Mutations in a minibinder against RNA 2',3'-cyclic phosphodiesterase

The target was RNA 2',3'-cyclic phosphodiesterase from Stutzerimonas nosocomialis.

Target sequence: MSDPTLRLFFALPCPDPLRSVLSAWRDGLGLDGRPVAPANLHLTLAFLGSLPSTRLPQLRRIGAALQCHHRFELHLQRLEQWKHGLTVLMPDAPPQALLELQRDLGQRLVAQGLAQDNPDFRPHVTLFRQAAPIARHPQVSLRWPAERVVLCLSENLPGGVRYREMDSWPLPPETR

Starting binder sequence: DDDDDEEIKEVMKEFLKKIKKKYKPNLIKAGYIKKGNIVAFYVAFYDEKTKSWYLDAFLYTLKR

All structures and binding effects described here were computed, and confirming them would take experiments.

(1) On a first look, p.Asp1Asn, p.Ala30Tyr and p.Ile33Val seemed neutral for predicted binding. Binder positions 1 and 30 made no lasting contact with the target before or after mutation. In the binder's first strand, Ile33 had rested against target Pro17, Ser20 and Val21, and the shorter valine kept the two nonpolar partners while losing Ser20. The starting design remained the baseline.

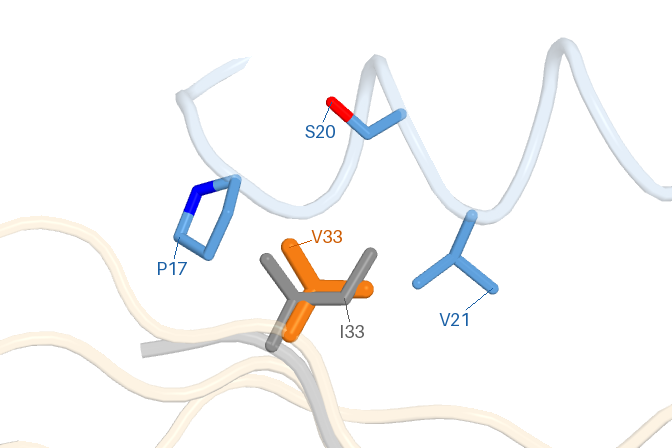
Close-up of p.Ile33Val, with the old side chain in gray, the new one in orange, and target Pro17, Ser20 and Val21 in blue. Throughout, dashed lines are the polar contacts of just the one model drawn; some don't hold up in repeat predictions, and the text doesn't count them.

(2) According to the structural model, p.Ile38Val, p.Asp47Glu and p.Ala57Ser decreased binding to the target. The variant could not be placed reliably, so its contacts were unknown. In the baseline, binder Ile38 touched target Pro17, binder Asp47 had no stable partner, and binder Ala57 formed backbone hydrogen bonds with target Ser141 and Arg143. A hydroxyl may have been unwelcome beside this strand pairing, although its effect was not isolated. The mutations were discarded.

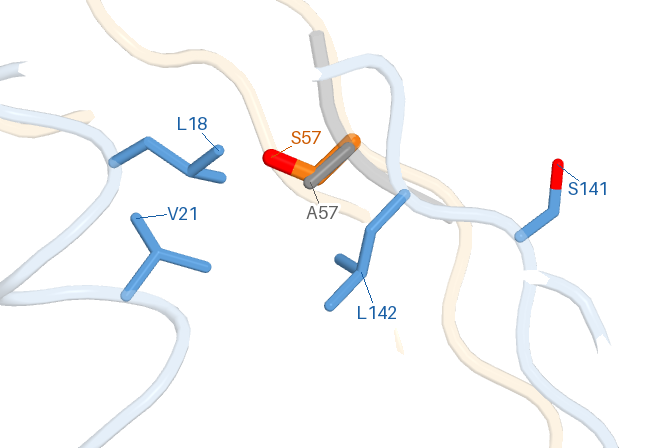
Close-up of p.Ala57Ser with target Leu18, Val21, Ser141 and Leu142.

(3) In summary, p.Ile33Leu, p.Asp56Glu and p.Leu59Arg were a large predicted setback. No dependable complex emerged, and the baseline stood. Binder Leu59, in the third strand, had nestled among target Pro15, Pro17, Leu18 and Pro145, a nonpolar patch likely to suit charged arginine poorly. The other mutations were chemically milder, keeping a hydrophobic residue at binder position 33 and an acid where Asp56 had paired with target Arg143.

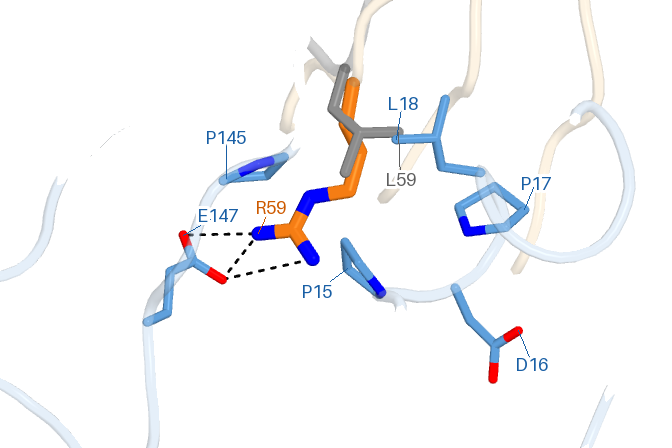
Close-up of p.Leu59Arg with target residues including Pro15, Pro17, Leu18 and Pro145.

(4) The modelled grip of the p.Tyr54Leu and p.Leu55His variant on the target loosened. Binder position 54 still lay against target Gln139. Binder His55 kept leucine's backbone hydrogen bonds to target Gln139 and Ser141 and its contact with Trp25, but lost Leu142, suggesting that a polar ring fitted this hydrophobic site less well. Binder Asp47 and Thr50 gained hydrogen bonds to target Gln139, while binder Lys51 left target Arg136. Neither mutation was kept.

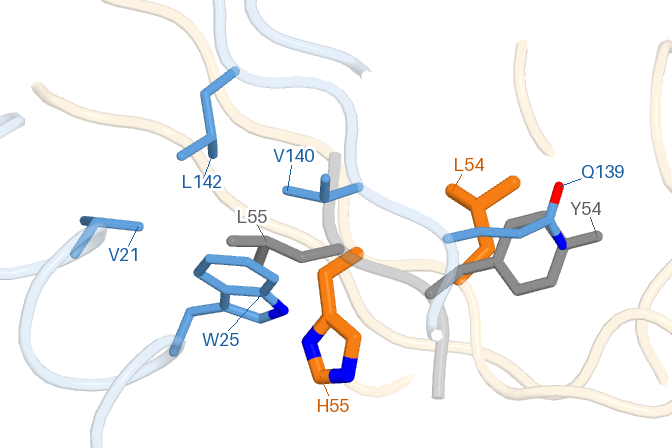
Close-up of p.Leu55His and p.Tyr54Leu with target Val21, Trp25, Gln139, Val140 and Leu142.

(5) Following p.Tyr42Phe, p.Asp56Asn and p.Leu59Met, predicted binding was essentially unaltered. Binder Phe42 met target Val21 as tyrosine had, and binder Met59 retained target Pro15, Leu18 and Pro145, though not Pro17. Neutralizing binder Asp56 removed its salt bridge to target Arg143 and most of its contact with target Ser141, which binder Tyr54 now reached. The salt bridge therefore appeared dispensable. The baseline was unchanged.

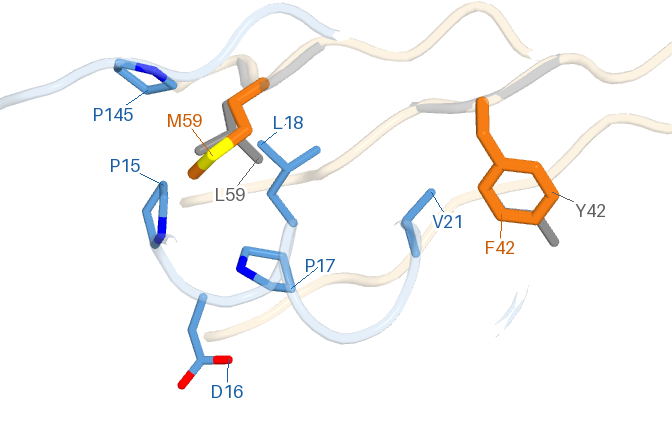
Close-up of p.Leu59Met and p.Tyr42Phe with target residues including Pro15, Pro17, Leu18, Val21 and Pro145.

(6) With p.Thr50Gln and p.Asp56Asn, the binder was predicted to bind about as tightly. Binder loop residue Thr50 had only grazed target Arg136 and Gln139, whereas the longer glutamine settled against Gln139. The salt bridge to target Arg143 disappeared again, as did the contact between binder Lys51 and target Arg136. Binder Tyr54 picked up target Val140 and Ser141, possibly offsetting those losses. The mutations were not carried forward.

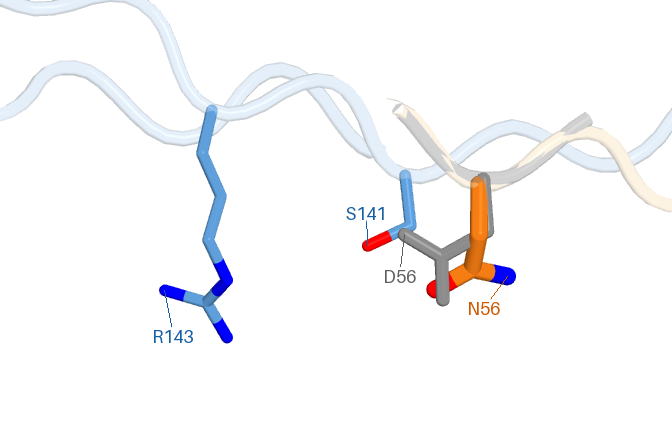
Close-up of p.Asp56Asn with target Ser141 and Arg143.

(7) On a first look, p.Tyr54Met, p.Leu55Ala and p.Asp56Pro seemed to hurt predicted binding severely. The model found no convincing bound arrangement, and the baseline stood. All three mutations fell in the binder strand that paired with the target. Alanine would remove most of the side chain that had contacted target Trp25 and Leu142, while proline, which lacks an amide hydrogen and restricts the backbone, could have distorted the strand.

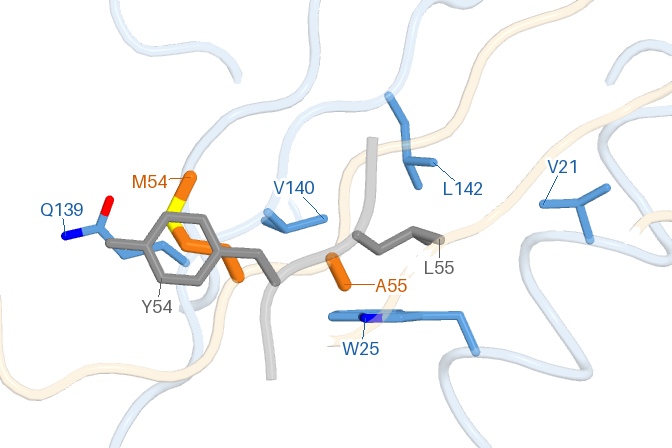
Close-up of p.Leu55Ala and p.Tyr54Met with target Val21, Trp25, Gln139, Val140 and Leu142.

(8) According to the structural model, p.Ile33Thr and p.Trp53Pro decreased binding. The smaller, more polar binder Thr33 kept target Pro17 but lost Ser20 and Val21. Binder Pro53 retained a backbone hydrogen bond to target Gln139 and added contacts with target Leu29 and Pro138, while binder Asp47 and Thr50 also bonded to that glutamine. Poorer cover of target Val21 or strain from the proline may have outweighed these additions. Both mutations were dropped.

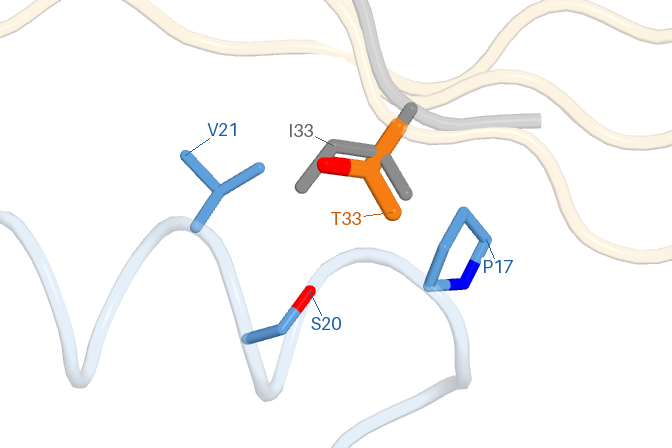
Close-up of p.Ile33Thr with target Pro17, Ser20 and Val21.

(9) In summary, p.Asp47Asn and p.Leu55Phe were a large predicted improvement. Binder Phe55 preserved the backbone pairing and lay against target Val21 and Trp25, where leucine had met Trp25 and Leu142. Its larger aromatic side chain plausibly covered the nonpolar helix face better. Binder Asn47 and Thr50 gained hydrogen bonds to target Gln139, and binder Lys51 lost its packing against target Arg136. Similar bonds had appeared in designs 4 and 8 without a net benefit, which hinted at the phenylalanine, but neither mutation was tested alone. This design became the baseline.

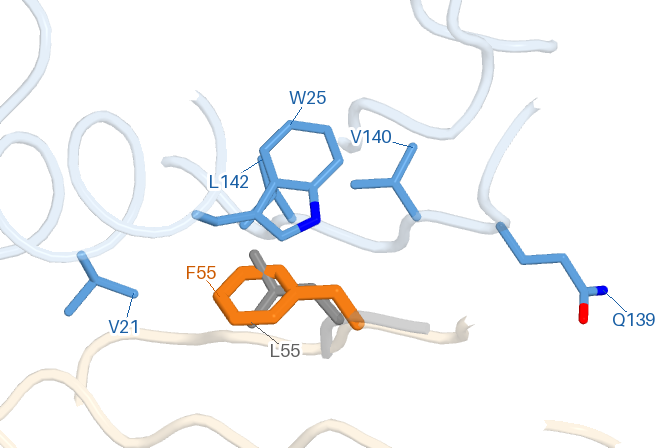
Close-up of p.Leu55Phe with target Val21, Trp25, Gln139, Val140 and Leu142.

(10) The modelled grip of the p.Ile33Leu and p.Tyr54Asn variant neither tightened nor loosened appreciably. Binder Leu33 gave up target Ser20 but still covered Pro17 and Val21, and binder Asn54 stayed against target Gln139. The hydrogen bonds from binder Asn47 and Thr50 to that glutamine were lost, suggesting that they were not essential. The baseline remained design 9.

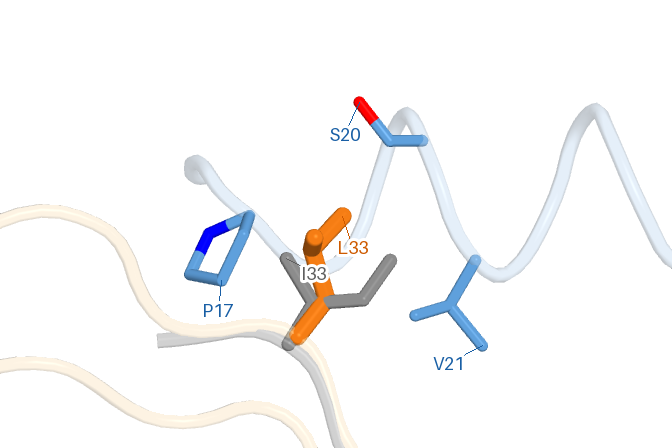
Close-up of p.Ile33Leu with target Pro17, Ser20 and Val21.

(11) Following p.Ile33Val, p.Tyr54Arg and p.Thr61Lys, predicted binding was enhanced. Binder Val33 held target Pro17 and Val21 without Ser20, binder Arg54 took over tyrosine's contact with target Gln139, and binder position 61 still had no regular partner. Binder Ser52 lost its packing against target Arg136, and binder Asp56 its salt bridge to target Arg143. These contacts did not explain the gain. All three mutations entered the baseline.

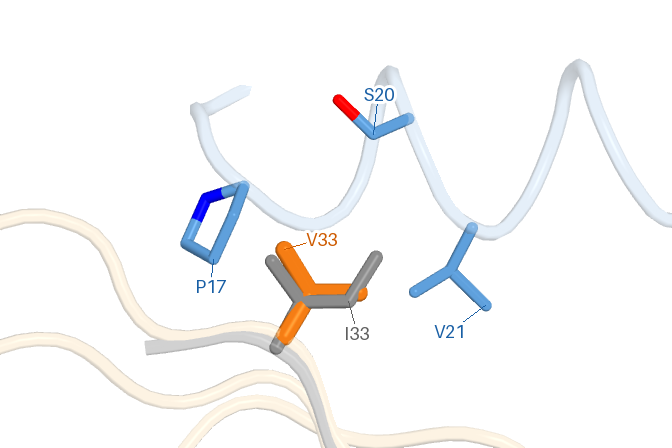
Close-up of p.Ile33Val with target Pro17, Ser20 and Val21.

(12) With p.Ile38Glu and p.Ser52Arg, the binder was expected to bind about as tightly. Binder Glu38 only brushed target Asp16 and Pro17, where isoleucine had sat against the proline. Binder Arg52 reached further than serine, contacting target Arg136 and Gln139 and hydrogen bonding to the His137 backbone. Elsewhere, binder Lys61 paired with target Glu147 but approached the like-charged Arg71, target Leu18 exchanged binder Leu59 for Ala40, and binder Phe55 lost a baseline contact with target Leu142. Gains and losses may have cancelled, and the baseline stood.

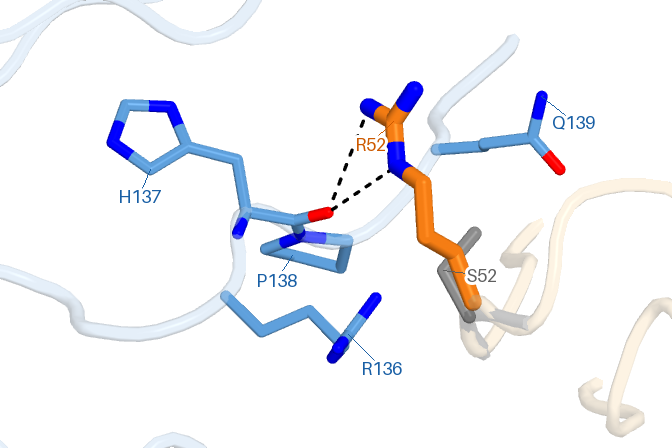
Close-up of p.Ser52Arg with target Arg136, His137, Pro138 and Gln139.

(13) On a first look, p.Val33Leu and p.Ala57Glu seemed to hurt predicted binding greatly. The variant had no reliable position on the target and was discarded. Leucine at binder position 33 had been tolerated in design 10, making glutamate the likelier cause. Replacing binder Ala57 would put bulk and charge beside the strand pairing, near the hydrophobic target residues Leu18, Val21 and Leu142.

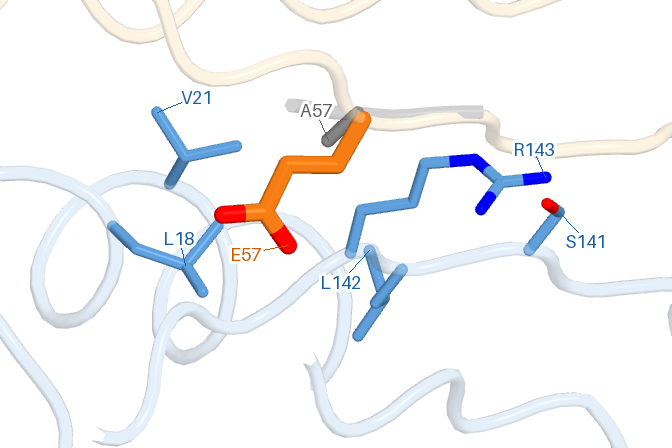
Close-up of p.Ala57Glu, laid onto the baseline pose, with target Leu18, Val21, Ser141, Leu142 and Arg143.

(14) According to the structural model, p.Tyr42Phe, p.Arg54Asn and p.Ala57Arg sharply decreased binding. No trustworthy contacts could be assigned. Binder Phe42 and Asn54 had each appeared in a neutral design, touching target Val21 and Gln139 respectively, so suspicion fell on binder Arg57. Large losses with either charge at that position suggested a site too cramped or too nonpolar for such residues. The baseline was retained.

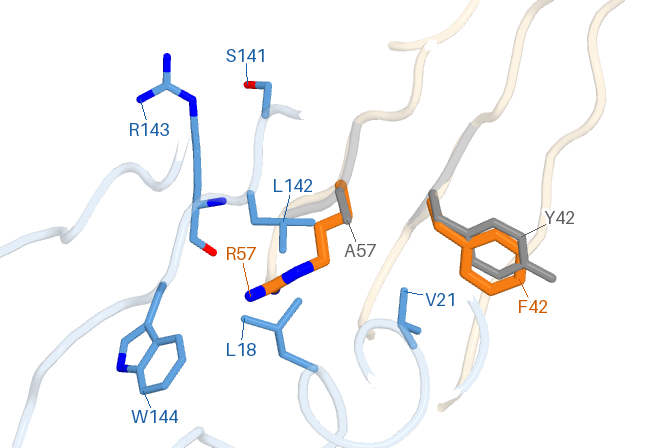
Close-up of p.Ala57Arg and p.Tyr42Phe, laid onto the baseline pose, with target residues including Leu18, Val21, Leu142 and Trp144.

(15) In summary, p.Tyr42Arg, p.Arg54Glu and p.Ala57Glu were a major predicted setback. The bound structure was again uncertain. Besides repeating glutamate at binder position 57, the design replaced the ring that had covered target Val21 with a charged chain and reversed the charge beside target Gln139. Any of these could have contributed, and none was kept.

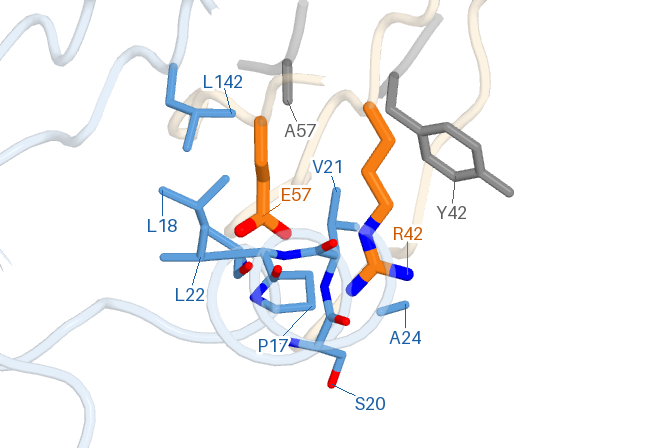
Close-up of p.Ala57Glu and p.Tyr42Arg, laid onto the baseline pose, with target residues including Pro17, Leu18, Val21 and Leu142.

(16) The modelled grip of the p.Ala30Tyr, p.Lys35Asp and p.Ser52Arg variant stayed about the same. Binder Tyr30 did not engage the target. Binder Asp35 still touched target Pro17, but placed a negative charge near target Asp16, where lysine had formed a salt bridge. Binder Arg52 again contacted target Arg136 and Gln139 and bonded to the His137 backbone. Either these additions compensated or the salt bridge mattered little. The baseline was unchanged.

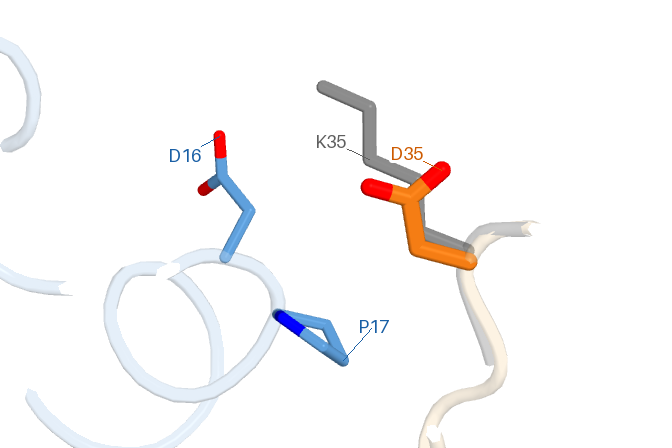
Close-up of p.Lys35Asp with target Asp16 and Pro17.

Design 11 was the best overall. It carried p.Ile33Val, p.Asp47Asn, p.Tyr54Arg, p.Leu55Phe and p.Thr61Lys, had a confidently modelled interface, and was predicted to bind far better than the starting design.

Final binder sequence: DDDDDEEIKEVMKEFLKKIKKKYKPNLIKAGYVKKGNIVAFYVAFYNEKTKSWRFDAFLYKLKR

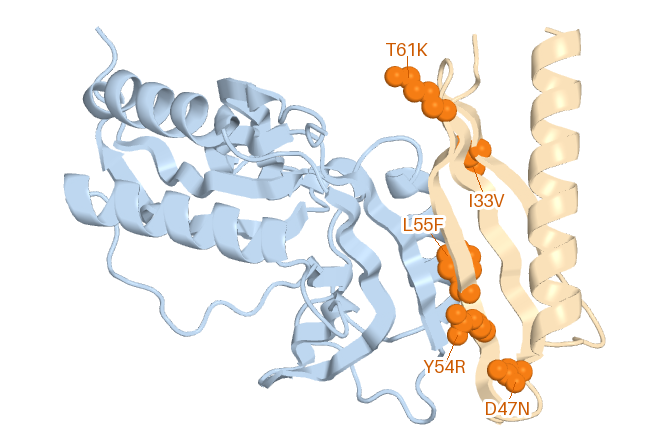
The whole final complex, with the target in pale blue, the binder in pale orange, and side chains that differ from the start as orange spheres.

The predictions favored a binder whose third strand paired, through the backbone of positions 53, 55 and 57, with target Gln139, Ser141 and Arg143, while nonpolar side chains covered the adjacent helices and loop. The preferred binder combined phenylalanine at 55 against target Val21, Trp25 and Leu142, a small alanine at 57, and leucine or methionine at 59 against target Pro15, Leu18 and Pro145. Target Pro17 and Val21 were covered by valine, isoleucine or leucine at binder position 33, supported by binder Ile38, Ala40 and an aromatic ring at 42.

The polar edges appeared more forgiving. Binder position 54 accepted tyrosine, asparagine or arginine, and neither the salt bridges to target Asp16 and Arg143 nor the hydrogen bonds from binder positions 47 and 50 seemed essential. The predictions disfavored designs with anything larger or more polar than alanine at binder position 57, histidine or alanine at 55, arginine at 42 or 59, threonine at 33, or proline in the pairing strand. Because mutations were always tested in combination, these preferences remained inferences.